Side-chain changes in a minibinder against a PIN domain-containing protein

This site on a PIN domain-containing protein from Actinomycetes mixes hydrophobic side chains with acidic, basic and neutral polar ones. A binder must cover the nonpolar surface without stranding polar groups away from water or a partner. All structures and binding outcomes here come from computation, and none from experiment.

Target sequence: MSLPRRRVLLIDTSVLLEIIKVPFEADRHDEVVELFQRHMDSGIELRLPTATVLETGAHLRRIKNGNARRECARSFVRFLTSALDDEAPWSFLEFTWSREVIQDLLAGTGHGYSLEQSLADGIFEIGDLMIVEEWRRTRASVLKKVVDVDVWTLDTTLRAVIDSLRDPADR

Starting minibinder, 75 residues: SGAFLRLYRAYDDAARASGATDDDGFADFLERFLDENLGEYVRDAGIDDDDDSVADARSRLSTLFSRLFIILFRD

Folding the sequences together gives this model.
């Protein structure tokens, strides 16, 4: 008999776009808010990956309506500023470029396709591979029998890759 | 199963209508909103109606809605 593990969830770009209501990319906002409530009630630790910050910023730059872009930029900055608050329910995930990170990315971060194949065949964007890499490093930094590390995403391809790489006992 | 979504949609509509953009205005709004809507939510969600269970639900919702205010409405 094992005790329930602590859960850590990495917030993917698809989820953050819903939270801050980016135009045309937030059709599931209410659903994400309900999941957010469930995660908070369950004591789940929410972490914000570097890739999510960069990709969300890129999405905001593509908003054509100036008022909408300013509103989303404000919400995004407030989300990031909240992550600096010790009492916030989410925090930044520390990330450092290294030789090992680059080697992992070039090899496709374990999902079965190299970076070259993933990009050429349209399987993954580089940001998705970065999320997988940040997840792998976070998972390697904890005792897996004590901490479950997962990715919170609405992207079915990313979900499937993460699921294929997780130990079945992690589910 | 839909109890939270109905409550959240009511919250979202009422928060926009209130015009609250600072912490004091929001705190006043949220207190009134929960006073008016928490009872129905507790019944619809199947939460026990004892004082401790209701206070716990109120606290969890207050935390969530306050965080969403910071992100979406606060000046």
């Amino acid at each position: 008999m094992s005790l329930p593990r602590r859960r850590v969830l990495l917030i993917d770009t698809s989820v953050l776009l819903e939270i801050i209501k980016v135009p045309f990319e937030a059709d599931r906002h209410d659903e994400v808010v309900e999941l957010f409530q469930r995660h908070m009630d369950s004591g789940i630790e929410l972490r914000l990956p570097t890739a999510t910050v960069l990709e969300t910023g890129a999405h905001l730059r593509r908003i054509k309506n100036g008022n909408a872009r300013r509103e989303c930029a404000r919400s995004f900055v407030r989300f990031l500023t909240s992550a600096l608050d010790d009492e916030a329910p989410w925090s930044f995930l520390e990330f450092t470029w290294s030789r090992e990170v680059i080697q992992d990315l070039l090899a496709g971060t374990g999902h079965g396709y190299s970076l070259e194949q993933s990009l050429a065949d349209g399987i993954f964007e580089i940001g998705d591979l970065m999320i997988v890499e940040e997840w792998r490093r976070t998972r390697a930094s904890v005792l897996k029998k004590v901490v479950d590390v997962d990715v919170w995403t609405l992207d079915t391809t990313l979900r499937a890759v993460i699921d294929s790489l997780r130990d079945p006992a992690d589910r | 199963s839909g109890a939270f979504l109905r409550l959240y949609r009511a919250y979202d509509d009422a928060a926009r209508a209130s015009g609250a953009t600072d912490d004091d205005g929001f705190a006043d709004f949220l207190e009134r909103f929960l006073d008016e809507n928490l009872g129905e939510y507790v019944r619809d969600a199947g939460i026990d109606d004892d004082d401790d269970s209701v206070a716990d639900a109120r606290s969890r919702l207050s935390t969530l809605f306050s965080r969403l205010f910071i992100i979406l409405f606060r000046d």

Two binder helices form most of the starting interface. On helix 1, F4, L5 and Y8 lie along the target helix spanning H29 to Q37, while R9 and D12 form salt bridges with target D30 and K21. Helix 3 contributes R60, L64, R67, I71 and L72. Each mutant is made from and compared with the incumbent, the best design so far.

Mutant 1. Changing L to N at position 5, R to Q at position 9 and R to Y at position 60 is predicted to impair binding greatly. In the incumbent, L5 rests on target D30 and E34, and the arginines pair with target D30 and D41. The mutant cannot be placed reliably, but losing both charge pairs is a plausible cause.

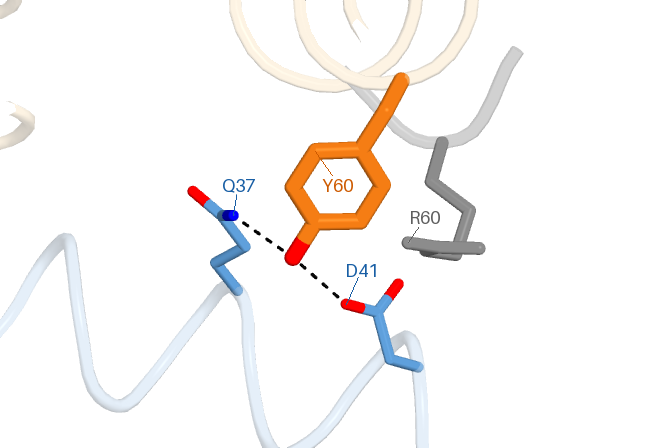
R to Y at position 60 beside target Q37 and D41, with the old side chain gray, the new one orange and target residues blue. Each close-up shows one of several predicted models, with close polar atoms joined by dashes; the text goes by what most predictions agree on, which may be fewer bonds.

Mutant 2. With R to K at position 16, R to E at position 60 and T to V at position 63, predicted affinity decreases. The original R16 sits near target K21, and T63 grazes target M40. No dependable bound arrangement emerges, although a carboxylate at position 60 might repel target D41.

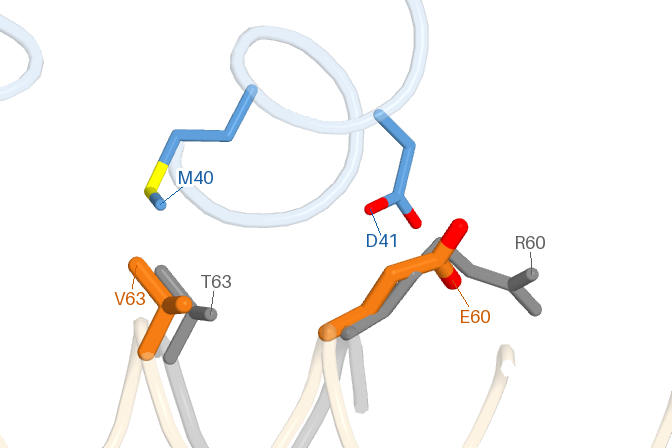
R to E at position 60 and T to V at position 63, with target M40 and D41.

Mutant 3. The predicted effect of R to F at position 67, L to N at position 68 and R to E at position 74 is negative. The changes remove arginines that contact target E87, P89 and R78, and put a polar amide where leucine covers target V33. The mutant's placement is uncertain, and no single change can be blamed.

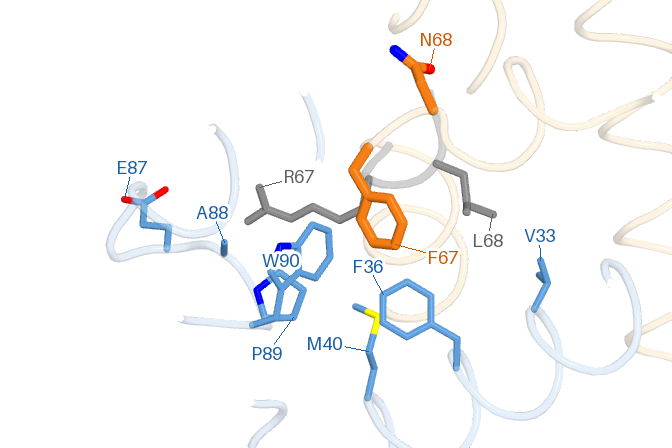
R to F at position 67 and L to N at position 68, overlaid on the incumbent's pose near target V33, E87 and P89.

Mutant 4. On its own, R to Y at position 60 is predicted to impair binding. The salt bridge to target D41 can no longer form. A rigid aromatic ring may be a poor partner for this polar spot, though the new geometry is unresolved. The starting design remains the incumbent.

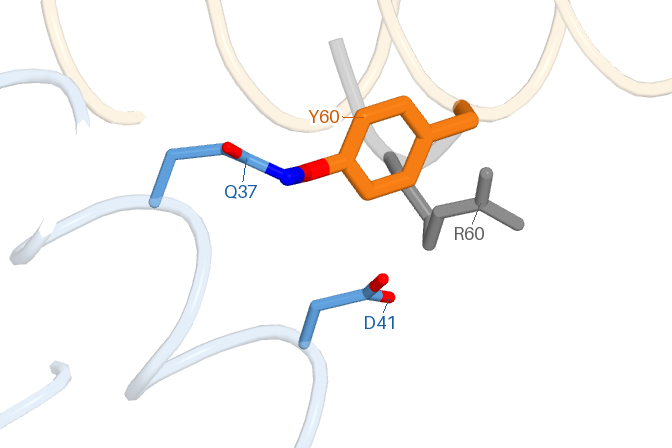
R to Y at position 60, with target Q37 and D41.

Mutant 5. Changing R to Y at position 67 is predicted to improve binding greatly. The arginine hydrogen-bonds to the backbone of target E87 and leans on P89, whereas the tyrosine lies against target M40, E87, A88 and P89. Its broad ring probably covers this largely nonpolar surface better. Salt bridges also appear from binder R74 to target E87 and from binder D75 to target R74. This mutant becomes the incumbent.

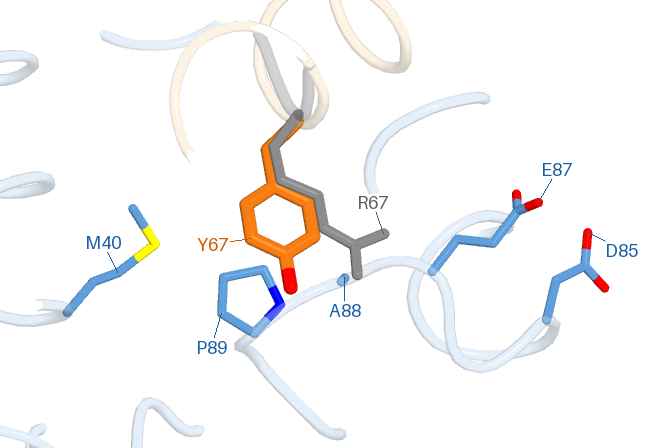
R to Y at position 67, with target M40, E87, A88 and P89.

Mutant 6. Combining F to L at position 4, R to Y at position 9 and L to Y at position 64 has a strongly negative predicted effect. The mutant gives up a ring against target V33, E34 and Q37 and the charge that pairs with target D30. Tyrosine may also crowd the space beside target F36, Q37 and M40, but no trustworthy pose confirms this.

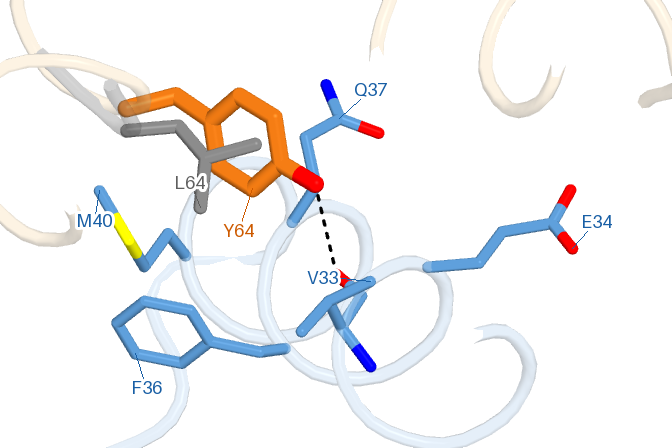
L to Y at position 64, with target F36, Q37 and M40.

Mutant 7. After L to F at position 68, F to P at position 73 and R to Y at position 74, predicted affinity decreases. F68 still meets target V33, and P73 reaches target E71. Y74, however, keeps neither the salt bridge to target E87 nor the backbone hydrogen bond to target R78. Those losses may matter, as may proline's tendency to distort a helix.

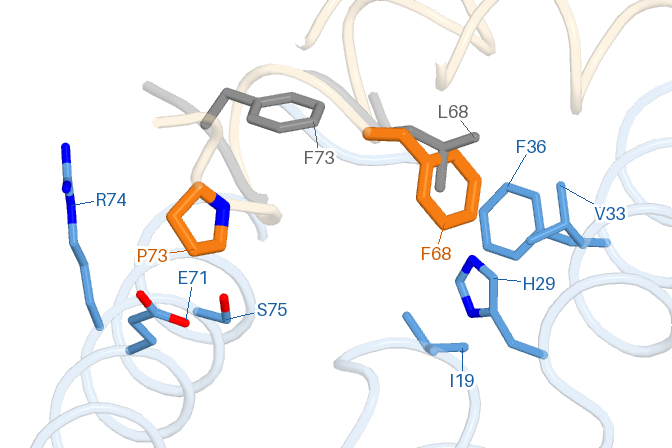
L to F at position 68 and F to P at position 73, with target V33, F36 and E71.

Mutant 8. Changing L to K at position 68, L to A at position 72 and F to S at position 73 is predicted to impair binding severely. The incumbent's leucines cover target V33 and I20, while F73 only brushes target R78. The mutant has no well-defined pose, perhaps because the end of helix 3 loses so much hydrophobic surface.

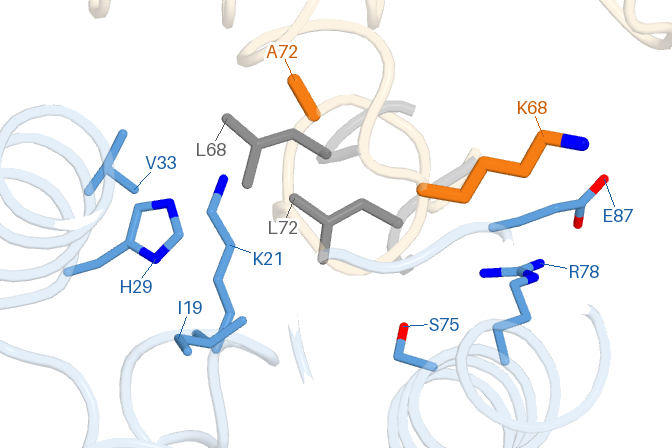
L to A at position 72 and L to K at position 68, overlaid on the incumbent's pose near target I19, K21, V33 and R78.

Mutant 9. The predicted effect of L to V at position 7, R to S at position 60 and L to F at position 61 is positive. Serine trades the salt bridge for hydrogen bonds to target Q37 and D41, suggesting that position 60 can work without a charge. F61 lightly touches target Q37, position 7 has no lasting target contact before or after, and binder S1 gains a hydrogen bond to target E34. Credit cannot be divided, and all three changes enter the incumbent.

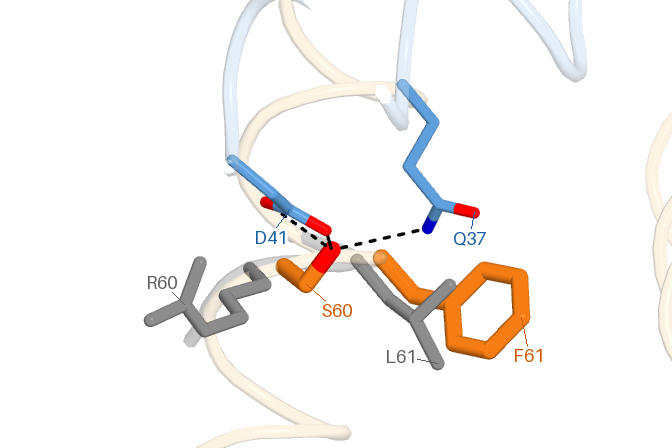
R to S at position 60 and L to F at position 61, with target Q37 and D41.

Mutant 10. With L to V at position 5, F to A at position 61 and I to R at position 71, predicted affinity decreases sharply. I71 sits against target F79 and W90 and makes backbone hydrogen bonds to target S75 and R78, whereas arginine pairs with target E87 instead. That salt bridge probably cannot repay the lost packing. V5 still contacts target D30, while A61 loses a light touch on target Q37.

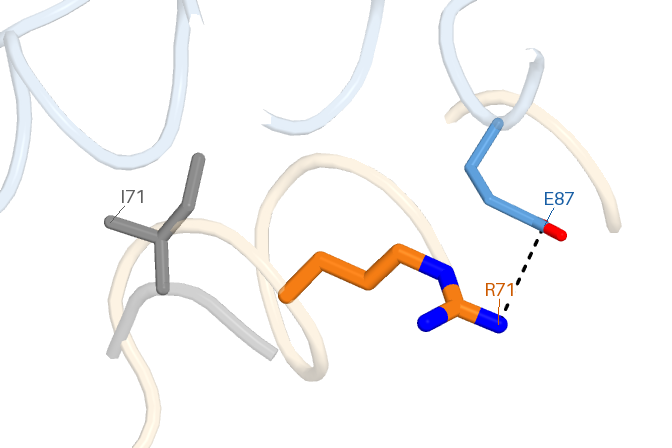
I to R at position 71 near target E87, with the old binder overlaid on the new pose.

Mutant 11. Together, F to V at position 4, L to I at position 64 and I to D at position 70 are predicted to impair binding greatly. V4 keeps target E34 but no longer reaches V33 or Q37, and binder Y8 loses its hold on target H29. I64 retains leucine's partners, and position 70 stays marginal, so a disturbed helix 1 is one possible explanation.

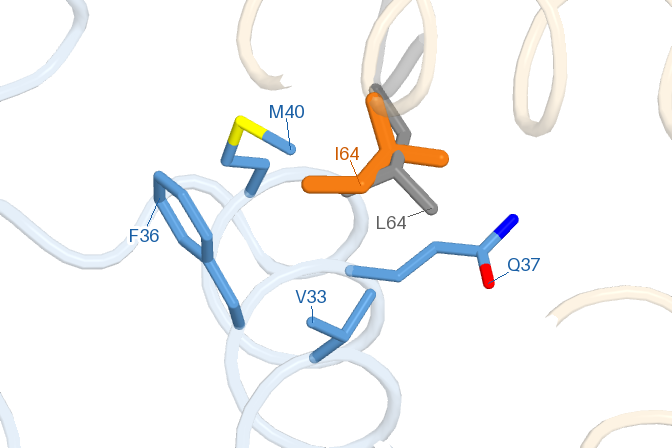
L to I at position 64, with target V33, F36, Q37 and M40.

Mutant 12. With D to E at position 12, G to A at position 39 and L to F at position 72, predicted affinity increases. F72 adds packing against target I20 and K21 while retaining the backbone hydrogen bond to target R78. E12 preserves the salt bridge to target K21 despite approaching target D30, and A39 may steady helix 2 without touching the target. Binder Y67 also shifts from target M40 and E87 to F79 and a hydrogen bond with S82. No change is isolated, and all three are carried forward.

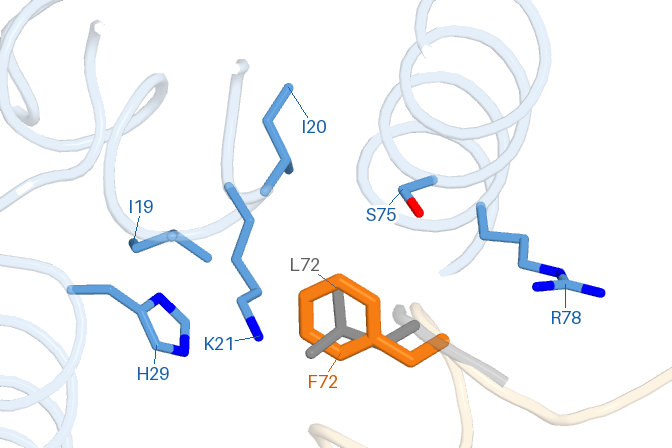
L to F at position 72, with target I20, K21 and R78.

Mutant 13. The predicted effect of F to L at position 4, Y to E at position 8 and F to M at position 73 is strongly negative. E8 loses tyrosine's hydrogen bond and packing with target H29 and brings negative charge close to target D30. L4 reaches only target E34. Position 73 remains peripheral, so the helix 1 changes are the likelier cause.

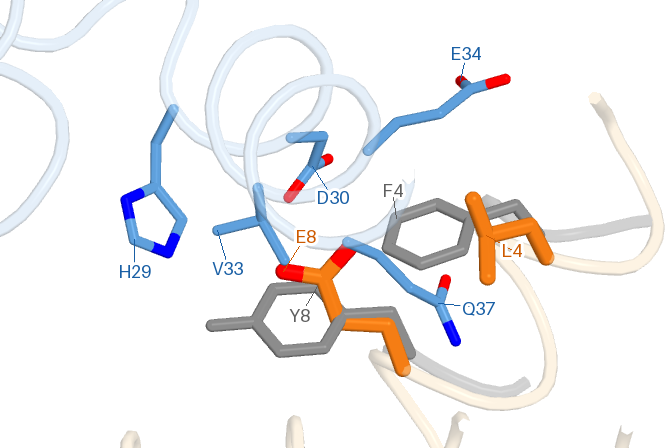
Y to E at position 8 and F to L at position 4, with target H29, D30, V33, E34 and Q37.

Mutant 14. Changing S to N at position 1, S to R at position 60 and L to I at position 64 is predicted to impair binding severely. N1 loses the hydrogen bonds to target E34. R60 regains its salt bridge with target D41 but lacks serine's bond to Q37, and I64 exchanges target V33 for F36. The lost hydrogen bonds or isoleucine's different branching may outweigh the restored charge pair.

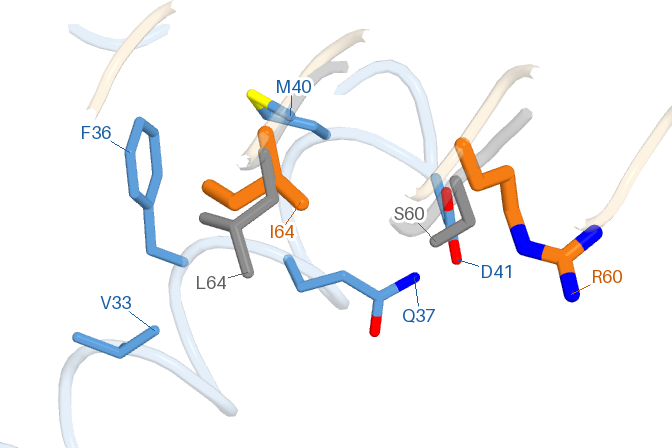
L to I at position 64 and S to R at position 60, with target V33, F36, Q37, M40 and D41.

Mutant 15. After F to R at position 61, F to W at position 72 and F to Q at position 73, predicted affinity decreases steeply. In the incumbent, F61 rests on target Q37 and F72 on target I20 and K21. Tryptophan may be too bulky there, but the modelled complex is too uncertain to explain the result.

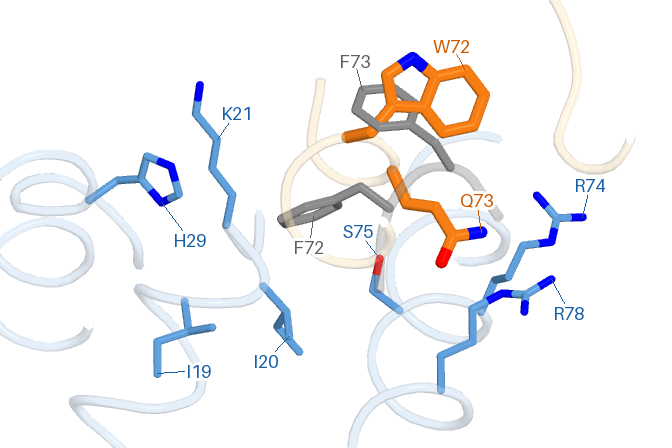
F to W at position 72 and F to Q at position 73, with target I20, K21 and R78.

Mutant 16. The single change I to F at position 70 has a negative predicted effect. Isoleucine contacts target E87, whereas the ring lies on target R78 and S82. Binder I71 then loses target F79, and binder F72 loses its backbone hydrogen bond to target R78. The larger side chain appears to gain contacts at its neighbours' expense.

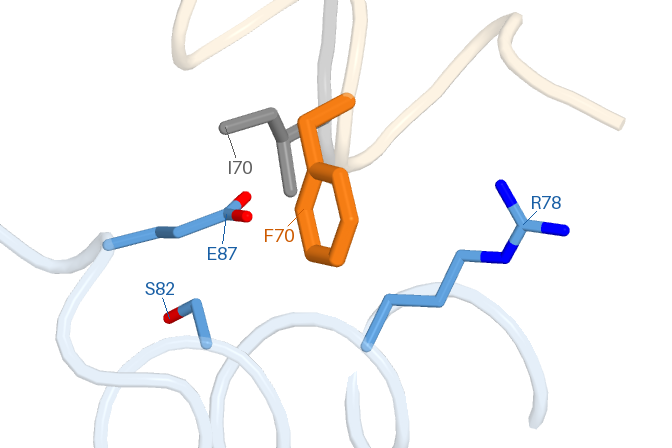
I to F at position 70, with target R78, S82 and E87.

Mutant 17. Changing R to K at position 9, L to E at position 64 and I to M at position 70 is predicted to impair binding greatly. K9 and M70 keep their target partners, D30 and E87. E64 hydrogen-bonds to target Q37, but binder S60 loses that bond and binder Y67 loses its bond to target S82. Burying a carboxylate among target V33, F36 and M40 is probably costly.

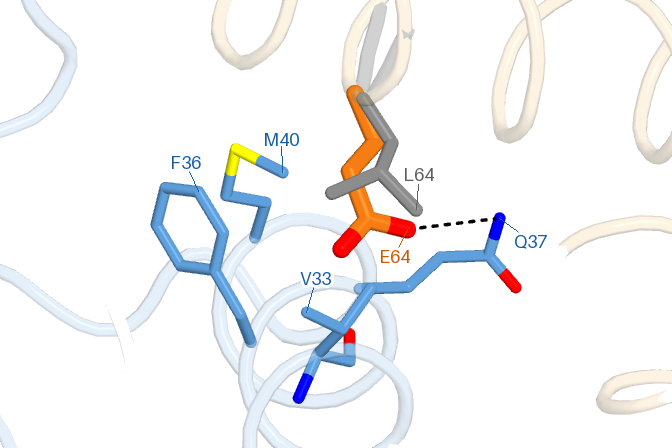
L to E at position 64, with target V33, F36, Q37 and M40.

The best design overall is mutant 12, which also carries the changes of mutants 5 and 9. Its modelled interface is confident, and its predicted binding is far better than that of the starting design.

Final sequence: SGAFLRVYRAYEDAARASGATDDDGFADFLERFLDENLAEYVRDAGIDDDDDSVADARSSFSTLFSYLFIIFFRD

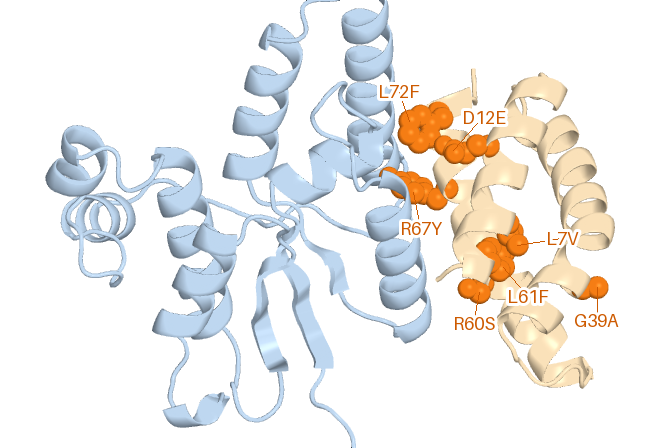
The final complex, with the target pale blue, the binder pale orange and side chains that differ from the start as orange spheres.

On binder helix 3, the predictions favor tyrosine at position 67, the only gain traced to a single change. Its ring meets target F36, F79, A88 and P89, and it hydrogen-bonds to target S82 and W90. With less certainty, since changes come in groups, they favor hydrophobic L64, I71 and F72, facing target V33 and M40, F79, and I20 respectively, and a small polar S60 beside target Q37 and D41. Along binder helix 1, they favor aromatic F4 and Y8 over target V33, flanked by S1, a basic residue at 9 and an acidic one at 12 to meet target E34, D30 and K21. They disfavor tyrosine at binder position 60 and phenylalanine at 70, along with combinations that shrink F4 or put charge at positions 8, 64, 68 or 71.